Nanobody design against a UDP-N-acetylglucosamine kinase

The target was a UDP-N-acetylglucosamine kinase from Domibacillus, or possibly one domain of it, and the starting binder was a nanobody of 121 residues.

Target sequence: MDINGLTALFSKKEQHTYLVAIDGGGGAGKSTLARALQQSLSSGAVIVHADDFYALSSRRSSEIGGGWDLKRLEEQVLKPLSQNKPARYERYDWETDQLAEAHDVPAGGFVIVEGCYTMVRPLLPYYHFKIWVESPEELRLERGIERDGEEKRHLWEELWMPAEKVYMREQNPTDSADIVVSGTGGDDLTILSARN

Starting nanobody: EVQLVESGGGLVQAGGSLRLSCAASGRSFSSYDMGWFRQAPGKERTFVARIMWNGGSTYYADSVKGRFTISRDNAKNTVYLQMNSLKPEDTAIYYCAADAGYKSQPGGSYWGQGTQVTVSS

Folding the sequences together gives this model.
Amino acid sequence: MDINGLTALFSKKEQHTYLVAIDGGGGAGKSTLARALQQSLSSGAVIVHADDFYALSSRRSSEIGGGWDLKRLEEQVLKPLSQNKPARYERYDWETDQLAEAHDVPAGGFVIVEGCYTMVRPLLPYYHFKIWVESPEELRLERGIERDGEEKRHLWEELWMPAEKVYMREQNPTDSADIVVSGTGGDDLTILSARN
Amino acid sequence: EVQLVESGGGLVQAGGSLRLSCAASGRSFSSYDMGWFRQAPGKERTFVARIMWNGGSTYYADSVKGRFTISRDNAKNTVYLQMNSLKPEDTAIYYCAADAGYKSQPGGSYWGQGTQVTVSS
């Protein structure tokens, strides 16, 4: 299946916002898929990155997804868009550990919400289509170290990937996905599973 | 885990200087982004300065640029805040913070107990 085959599964109504989730472990290939979908859909498709929704460092917790401000993602993005209203969200700036400028997202088009923990159970009802990107653990670690540097290996191995395993075990996000896509492929998408 | 202990606060006249220190204990100090935040009475905690783990890039709140300098000494597991040309509005509890996050994910965050800085006019 290629990217056009994937987008053919979308059932968007004219002038209604269509929310697509892309979740998967760190290093799985989520960002690459999100950009390919955006390019395939239309110039009006918007990507909202979970990276803009890190929790302020003073407000992070050990709960599943507790390093992200998932409530802000829900309130500023998912709720208004699910009601077919435009969204306006504040970007987390990791350089200053503060909320920075606001971004506007128009209603009525495709909106791709991409990042780790975007498919936690409380957020699932907002999405019209849900994609899980799967890649082998060793490949995800290799990609993560390449991106973050060797100094961060201990965080990948001891904190981030173990937390993702807890999420996967306790909430089974792959079972909630409409489609599971391999993050290891080239130009063609490899479908690992699809919901009827 | 990381424990952070601030020191060097005190009373100083406007125009004066103070140097805050934050001693870290625990693993992997060199992998943390370090920062200083402050909380004035009745206000929320606000950003002051941050120094990144990977090459020491620094960032400052507009209200302190040119007056405050953040630095770190990874050999001593210590971060510093040199505060010059102090103003009464700099009066606050100053907190040291460590952030293990980076490009890929937010990390654990750790906070000290704070040290009082009072700038008299």

The site comprised target loops bearing Y54, S57 to R60, W68 and W94 to T96, the strand residue D97, and a helical region running from R147 to E164. It thus mixed aromatic surfaces with charges of both signs. Both chains are numbered sequentially, without an antibody numbering scheme.

All structures and all shifts in binding described here came from computation, not experiment. Each round edited the working design, meaning the best so far, and was compared with it.

1. The first round combined S31F in CDR1 with Y102T and K103N in CDR3. The backbones of S31 and K103 had hydrogen-bonded to target K152 and Y54 respectively, while Y102 lay against target W94, D148 and K152. The variant was expected to be a weaker binder and was set aside. Both backbone bonds survived, and F31 reached target E151 and H154, but T102 traded target W94 for W160. No single edit could be blamed.

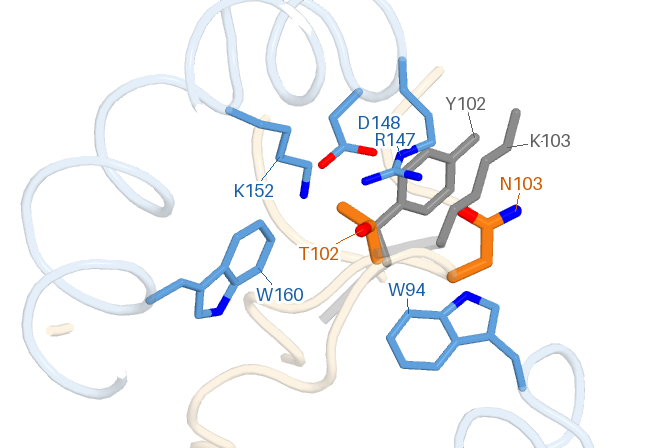
Y102T and K103N near target W94, D148, K152 and W160, with old side chains in gray, new ones in orange and target residues in blue. The close-ups each come from a single predicted structure, whose polar contacts are dashed; the text goes by what most predictions agree on, which may be fewer bonds.

2. S31A and Y102A shortened the same serine and tyrosine, while S109Y replaced a CDR3 serine bonded to the backbone of target S57. A weaker binder was predicted, and the starting design stayed. A102 no longer touched target W94 or D148. Y109 met target S57 and D97, but framework W111 lost target S57 and S58, perhaps crowded out by the new ring.

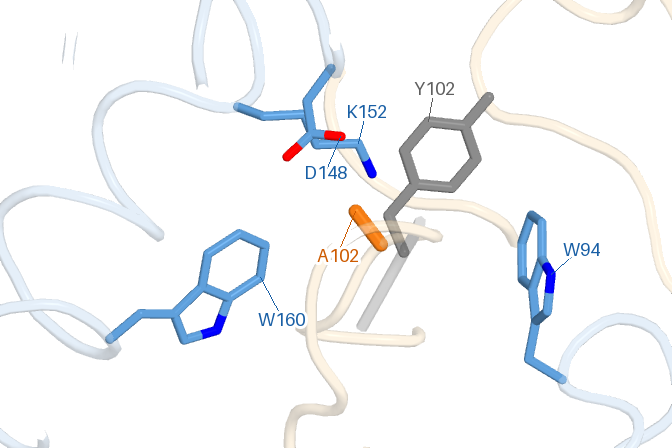
Y102A beside target W94, D148, K152 and W160.

3. Y102K alone replaced the ring lying against target W94, D148 and K152. This variant was expected to bind more weakly and was dropped. K102 kept target W94 and made a backbone bond to target Y54, but left the other two residues. A long cationic side chain may have been ill suited to a position beside target K152.

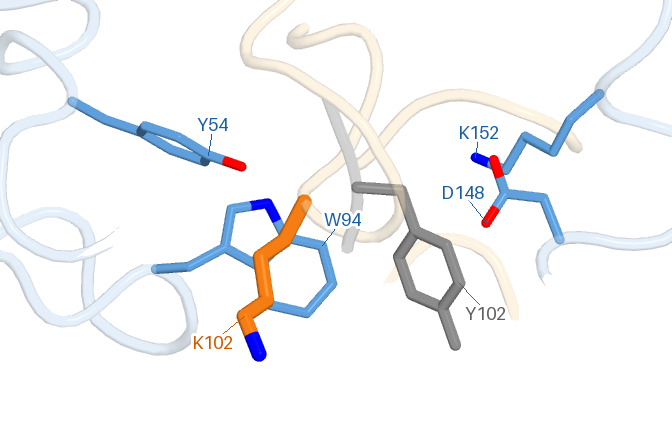
Y102K with target Y54, W94, D148 and K152.

4. R50V removed a CDR2 arginine that bonded to the backbone of target W94 and paired with target D97. It came with Y102S and with G107E, at a glycine that grazed target R60, L159 and W160. The prediction was for a much weaker binder, which was discarded. No reliable binding mode emerged. Valine cannot make the arginine's polar contacts, although its share in the loss was not isolated.

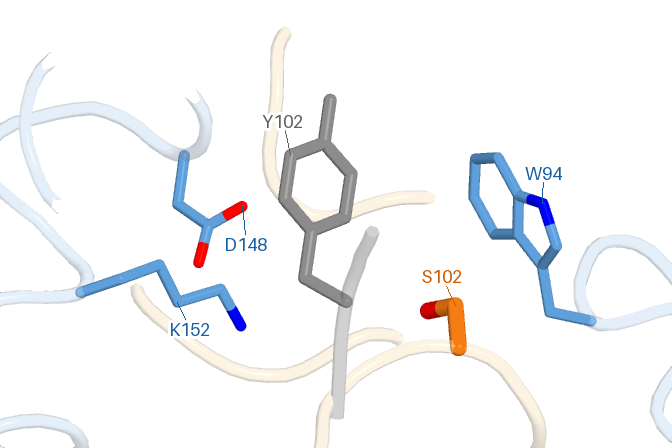
Y102S, overlaid on the earlier design's pose, with target W94, D148 and K152.

5. N54D altered a CDR2 residue with no lasting target contact. Alongside it, A100P replaced an alanine that touched target L155 and bonded through its backbone to target K152, and S109I replaced the serine at target S57. The variant was expected to be a far weaker binder and was not kept. Its placement was uncertain, leaving no contacts to interpret, though proline might have distorted CDR3.

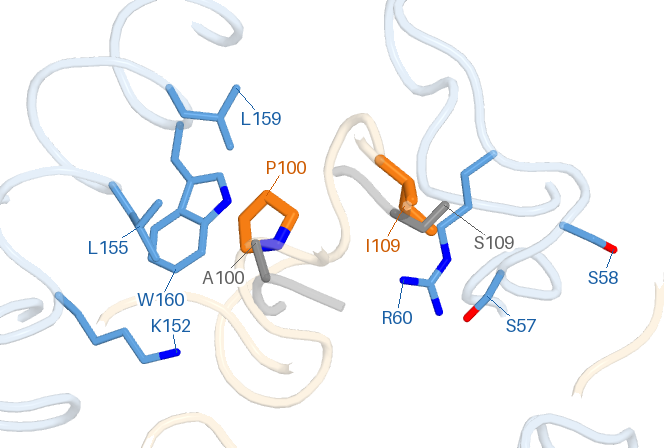
A100P and S109I near target S57, R60, K152, L155 and W160.

6. This round combined W53Y, Y102S, K103R and Q105N. W53 in CDR2 had rested on target E151 and K152, Y102 on target W94, D148 and K152, and K103 had made its backbone bond to target Y54. Q105 had touched target W68 and W160 and bonded to target Y54 and E164. The result was expected to be a stronger binder and became the working design. Y53 and S102 each hydrogen-bonded to target D148, and R103 formed a salt bridge with target E95, although N105 lost target W68 and E164. Better pairing with the site's acids plausibly outweighed that loss.

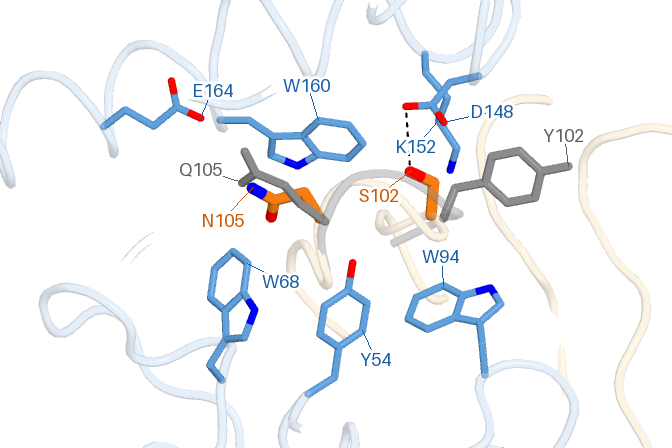
Q105N and Y102S among target Y54, W68, W94, D148, W160 and E164.

7. M52T and N54D changed CDR2 residues, the first only brushing target W94 and the second lacking a stable partner. N105R replaced the asparagine that met target Y54 and W160. A stronger binder was predicted, and all three edits were carried forward. R105 lay against target W68 and W160 and formed a salt bridge with target E164, while binder D33 paired with target K152. The CDR2 edits added no contacts of their own, so the arginine, long enough to span the rings and reach the acid, was the likeliest contributor.

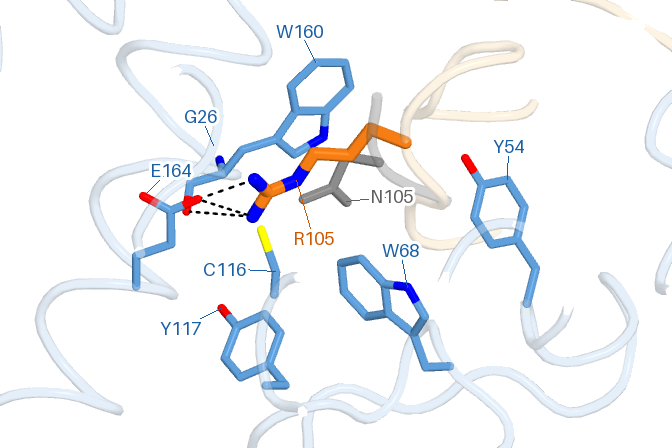
N105R with target Y54, W68, W160 and E164.

8. S31T, G101A and R105K were all modest substitutions. S31 had bonded to target E151 and K152 and touched L155, the G101 backbone had bonded to target K152, and R105 had engaged target W68, W160 and E164. Together they gave what was expected to be a much weaker binder, and none was retained. The complex could not be modelled reliably. Added methyl groups may have crowded the interface, or lysine may have poorly mimicked arginine's flat, hydrogen-bonding tip.

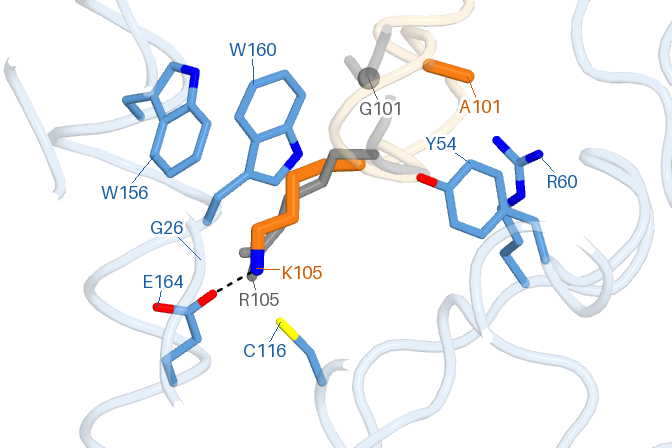
R105K and G101A near target Y54, R60, W156, W160 and E164.

9. A100M enlarged a CDR3 alanine whose backbone now bonded to target W160. Predicted binding was far weaker, so alanine stayed. M100 met target R60 and D97 instead, while binder D99 lost its salt bridge to target R60, and binder G101 and S102 lost backbone bonds to target K152 and W94. The larger side chain probably displaced this stretch of the loop.

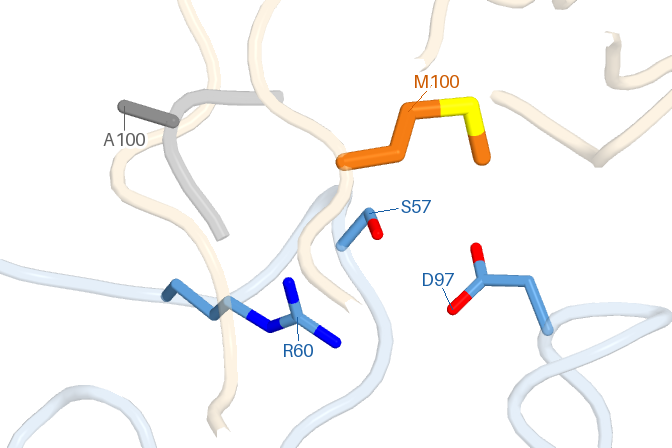
A100M, with the old binder overlaid on the new pose, beside target S57, R60 and D97.

10. T52R, R105N and S109V replaced, respectively, the threonine skimming target W94, the arginine paired with target E164, and the serine bonded to target S57. The combination was expected to be a far weaker binder and was rejected. R52 found no consistent partner, V109 still touched target S57, and N105 lost target W68 and E164. The shortening at binder position 105 seemed the most likely cause.

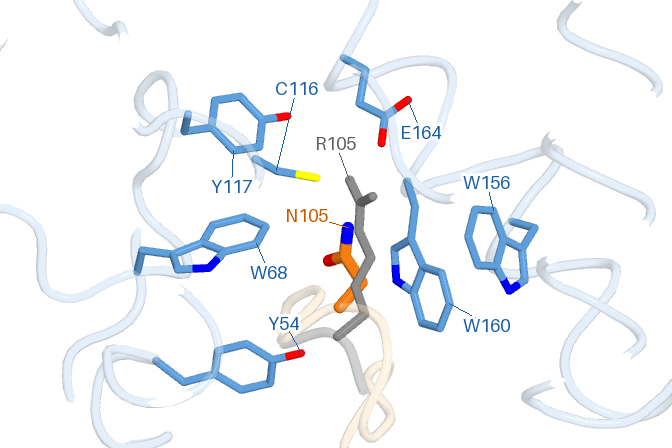
R105N near target Y54, W68, W160 and E164.

11. S31T was tried with Y59W, R103F and G107K. S31 had bonded to target E151 and K152, and Y59 in CDR2 had leaned on target W94 and E95. R103 had paired with target E95, and the G107 backbone had bonded to target R60. A much weaker binder was expected, and the working design stood. No dependable pose was found. Phenylalanine cannot form a salt bridge, and lysine may have been repelled by target R60, but these remained conjectures.

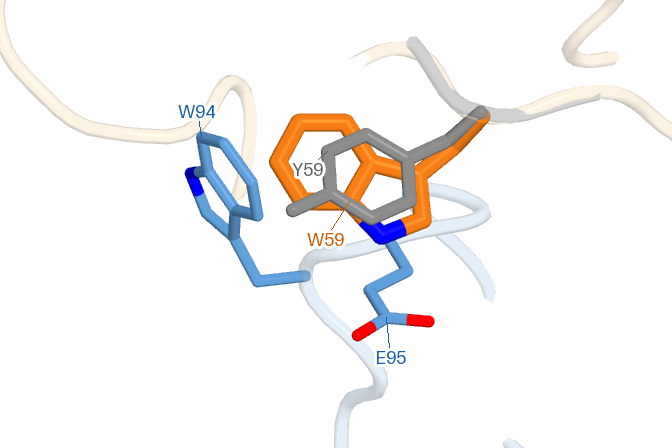
Y59W, overlaid on the earlier design's pose, with target W94 and E95.

12. R50Y alone replaced the arginine that lay against target W94 and bonded to its backbone. The variant was expected to be a far weaker binder, and arginine was kept. The nanobody no longer had a well-defined position. A rigid, neutral ring presumably could not stand in for a flexible cation near target E95 and D97.

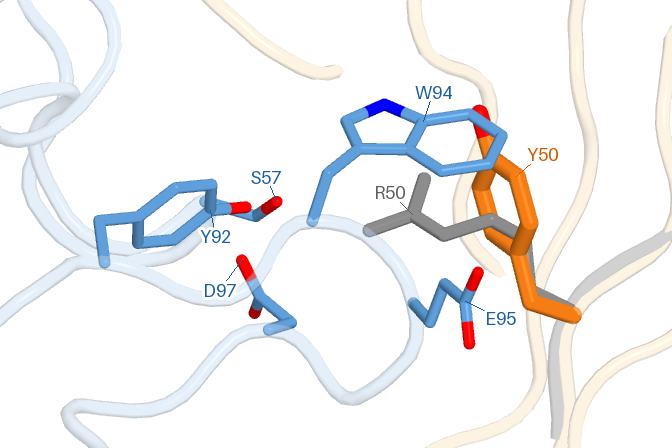
R50Y, overlaid on the earlier design's pose, with target Y92, W94, E95 and D97.

13. S31W, S102W and R105W put tryptophan at three sites. S31 had bonded to target E151 and K152, S102 to target W94 and D148, and R105 had paired with target E164. The modelled result was a much weaker binder, which was abandoned. It gave no credible complex, possibly because so much bulk could not fit where polar groups had been.

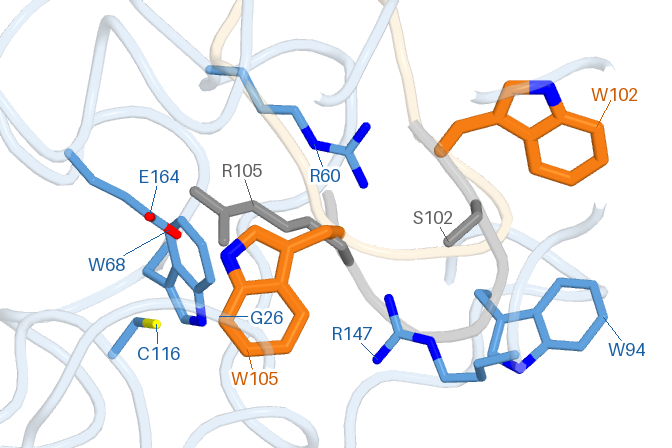
R105W and S102W among target W68, W94, R147 and E164.

14. R27H and D33Y removed CDR1 salt bridges to target E158 and K152. They came with R50T, at the arginine on target W94, and Y53E, at the tyrosine against target E151 and K152. This design was expected to bind far more weakly and went no further. Y33 and T50 bonded to the backbone of target E95, and E53 paired with target K152, but H27 had no stable contact. The new bonds apparently did not compensate for those removed.

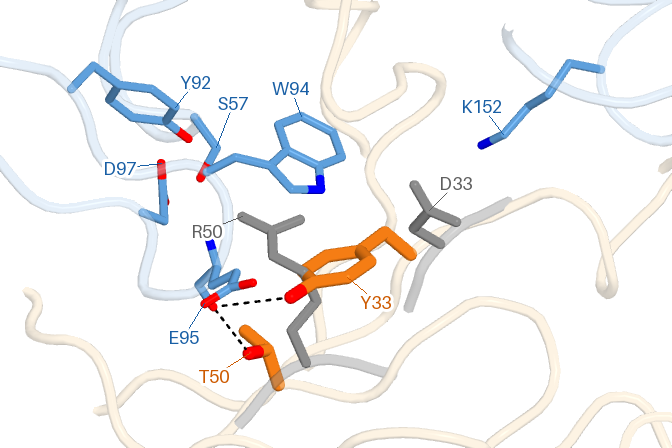
R50T and D33Y near target W94, E95, D97 and K152.

15. S109V alone replaced the serine that touched target S57 and bonded to its backbone. The variant was expected to be a stronger binder and became the working design. V109 kept the contact without the hydrogen bond, so the contacts did not explain the gain. A small branched side chain may have fitted more snugly or steadied the end of CDR3.

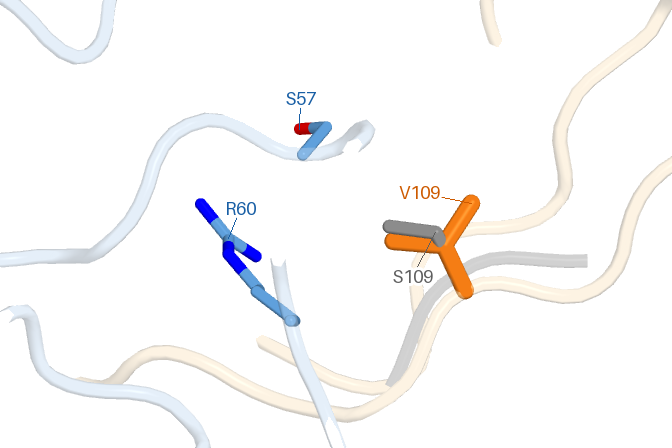
S109V beside target S57 and R60.

16. P106R replaced the CDR3 proline nestled against target Y54, G67 and W68. A far weaker binder was predicted, and proline remained. No trustworthy pose was obtained. The edit probably cost both a compact nonpolar fit and backbone rigidity, while placing a positive charge near target R60.

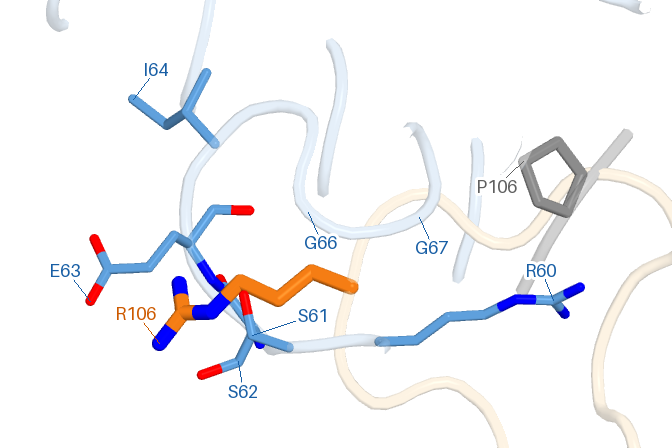
P106R, overlaid on the earlier design's pose, with target R60, I64, G66 and G67.

17. A100P, S104D and P106I were made together. The A100 backbone had bonded to target W160, S104 had bonded to target Y54, R147 and D148, and P106 had sat against target Y54, G67 and W68. The variant was expected to be a much weaker binder and was not adopted. I106 kept the proline's partners and D104 paired with target R147, but the bonds from these sites to target W160 and D148 disappeared. Moving a proline may have strained the loop, and aspartate may have been repelled by target D148.

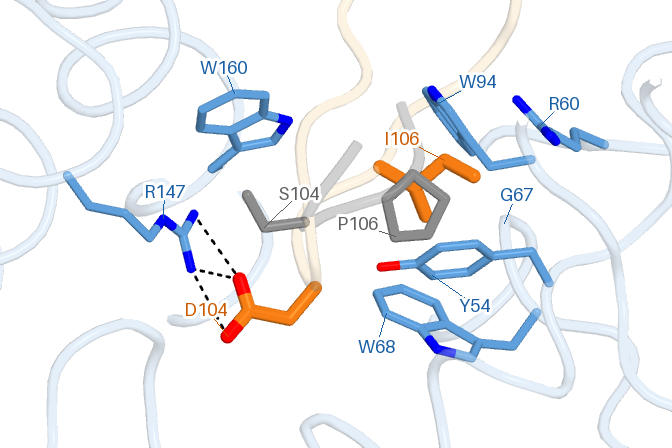
P106I and S104D among target Y54, G67, W68, R147 and W160.

18. R105N alone shortened the arginine that lay against target W68 and W160 and paired with target E164. The expectation was a far weaker binder, so arginine was retained. N105 held on to target Y54 and W160 but lost W68 and E164, and binder R50, Y59 and S102 lost contacts with target W94. This isolated edit supported the inference that R105 contributed to the gain in round 7.

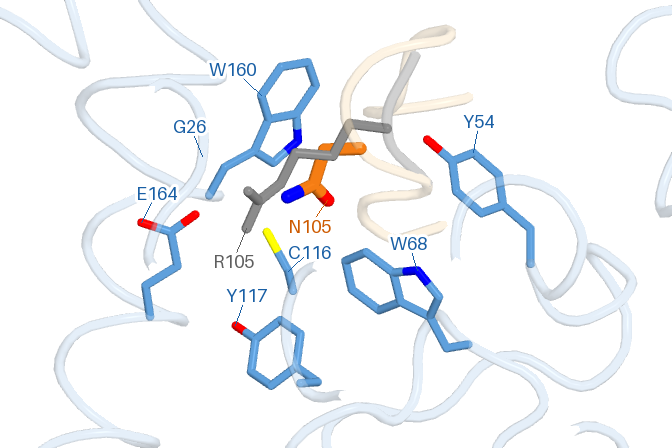
R105N with target Y54, W68, W160 and E164.

The best design overall was that of round 15, carrying M52T, W53Y, N54D, Y102S, K103R, Q105R and S109V relative to the start. Its interface was modelled with confidence, and it was expected to be a far stronger binder than the starting nanobody.

Final nanobody: EVQLVESGGGLVQAGGSLRLSCAASGRSFSSYDMGWFRQAPGKERTFVARITYDGGSTYYADSVKGRFTISRDNAKNTVYLQMNSLKPEDTAIYYCAADAGSRSRPGGVYWGQGTQVTVSS

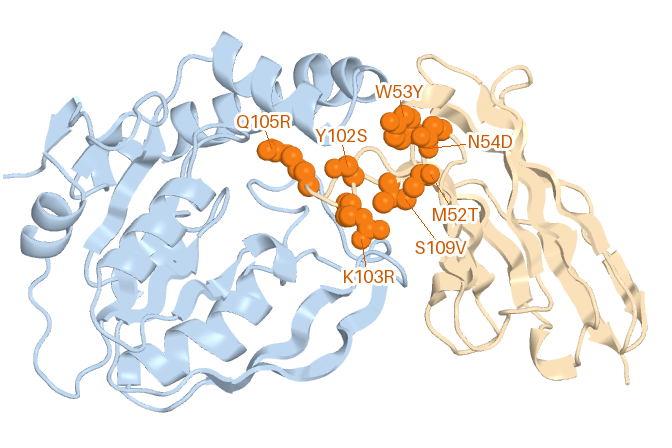
The whole final complex, with the target in pale blue, the binder in pale orange and side chains that differ from the start as orange spheres.

The predictions favored an interface carried by CDR3, with backbone bonds to target Y54, R60, W94, K152 and W160. Single edits gave the clearest guidance. They favored a long cation, arginine, at binder position 105 to reach past target W68 and W160 to E164, and another at 50 against target W94. They also favored a small alanine at 100, proline at 106 against target Y54 and W68, and valine at 109 beside target S57.

Support for binder Y53, S102 and R103 came only as a group, and that for the salt bridges of binder D33 and D99 to target K152 and R60 was indirect. The predictions argued against bulk at binder position 100, lysine at 102, a short side chain at 105, tyrosine at 50 and arginine at 106. New contacts were generally not favored when they came at the cost of the loop's existing bonds and charge pairs.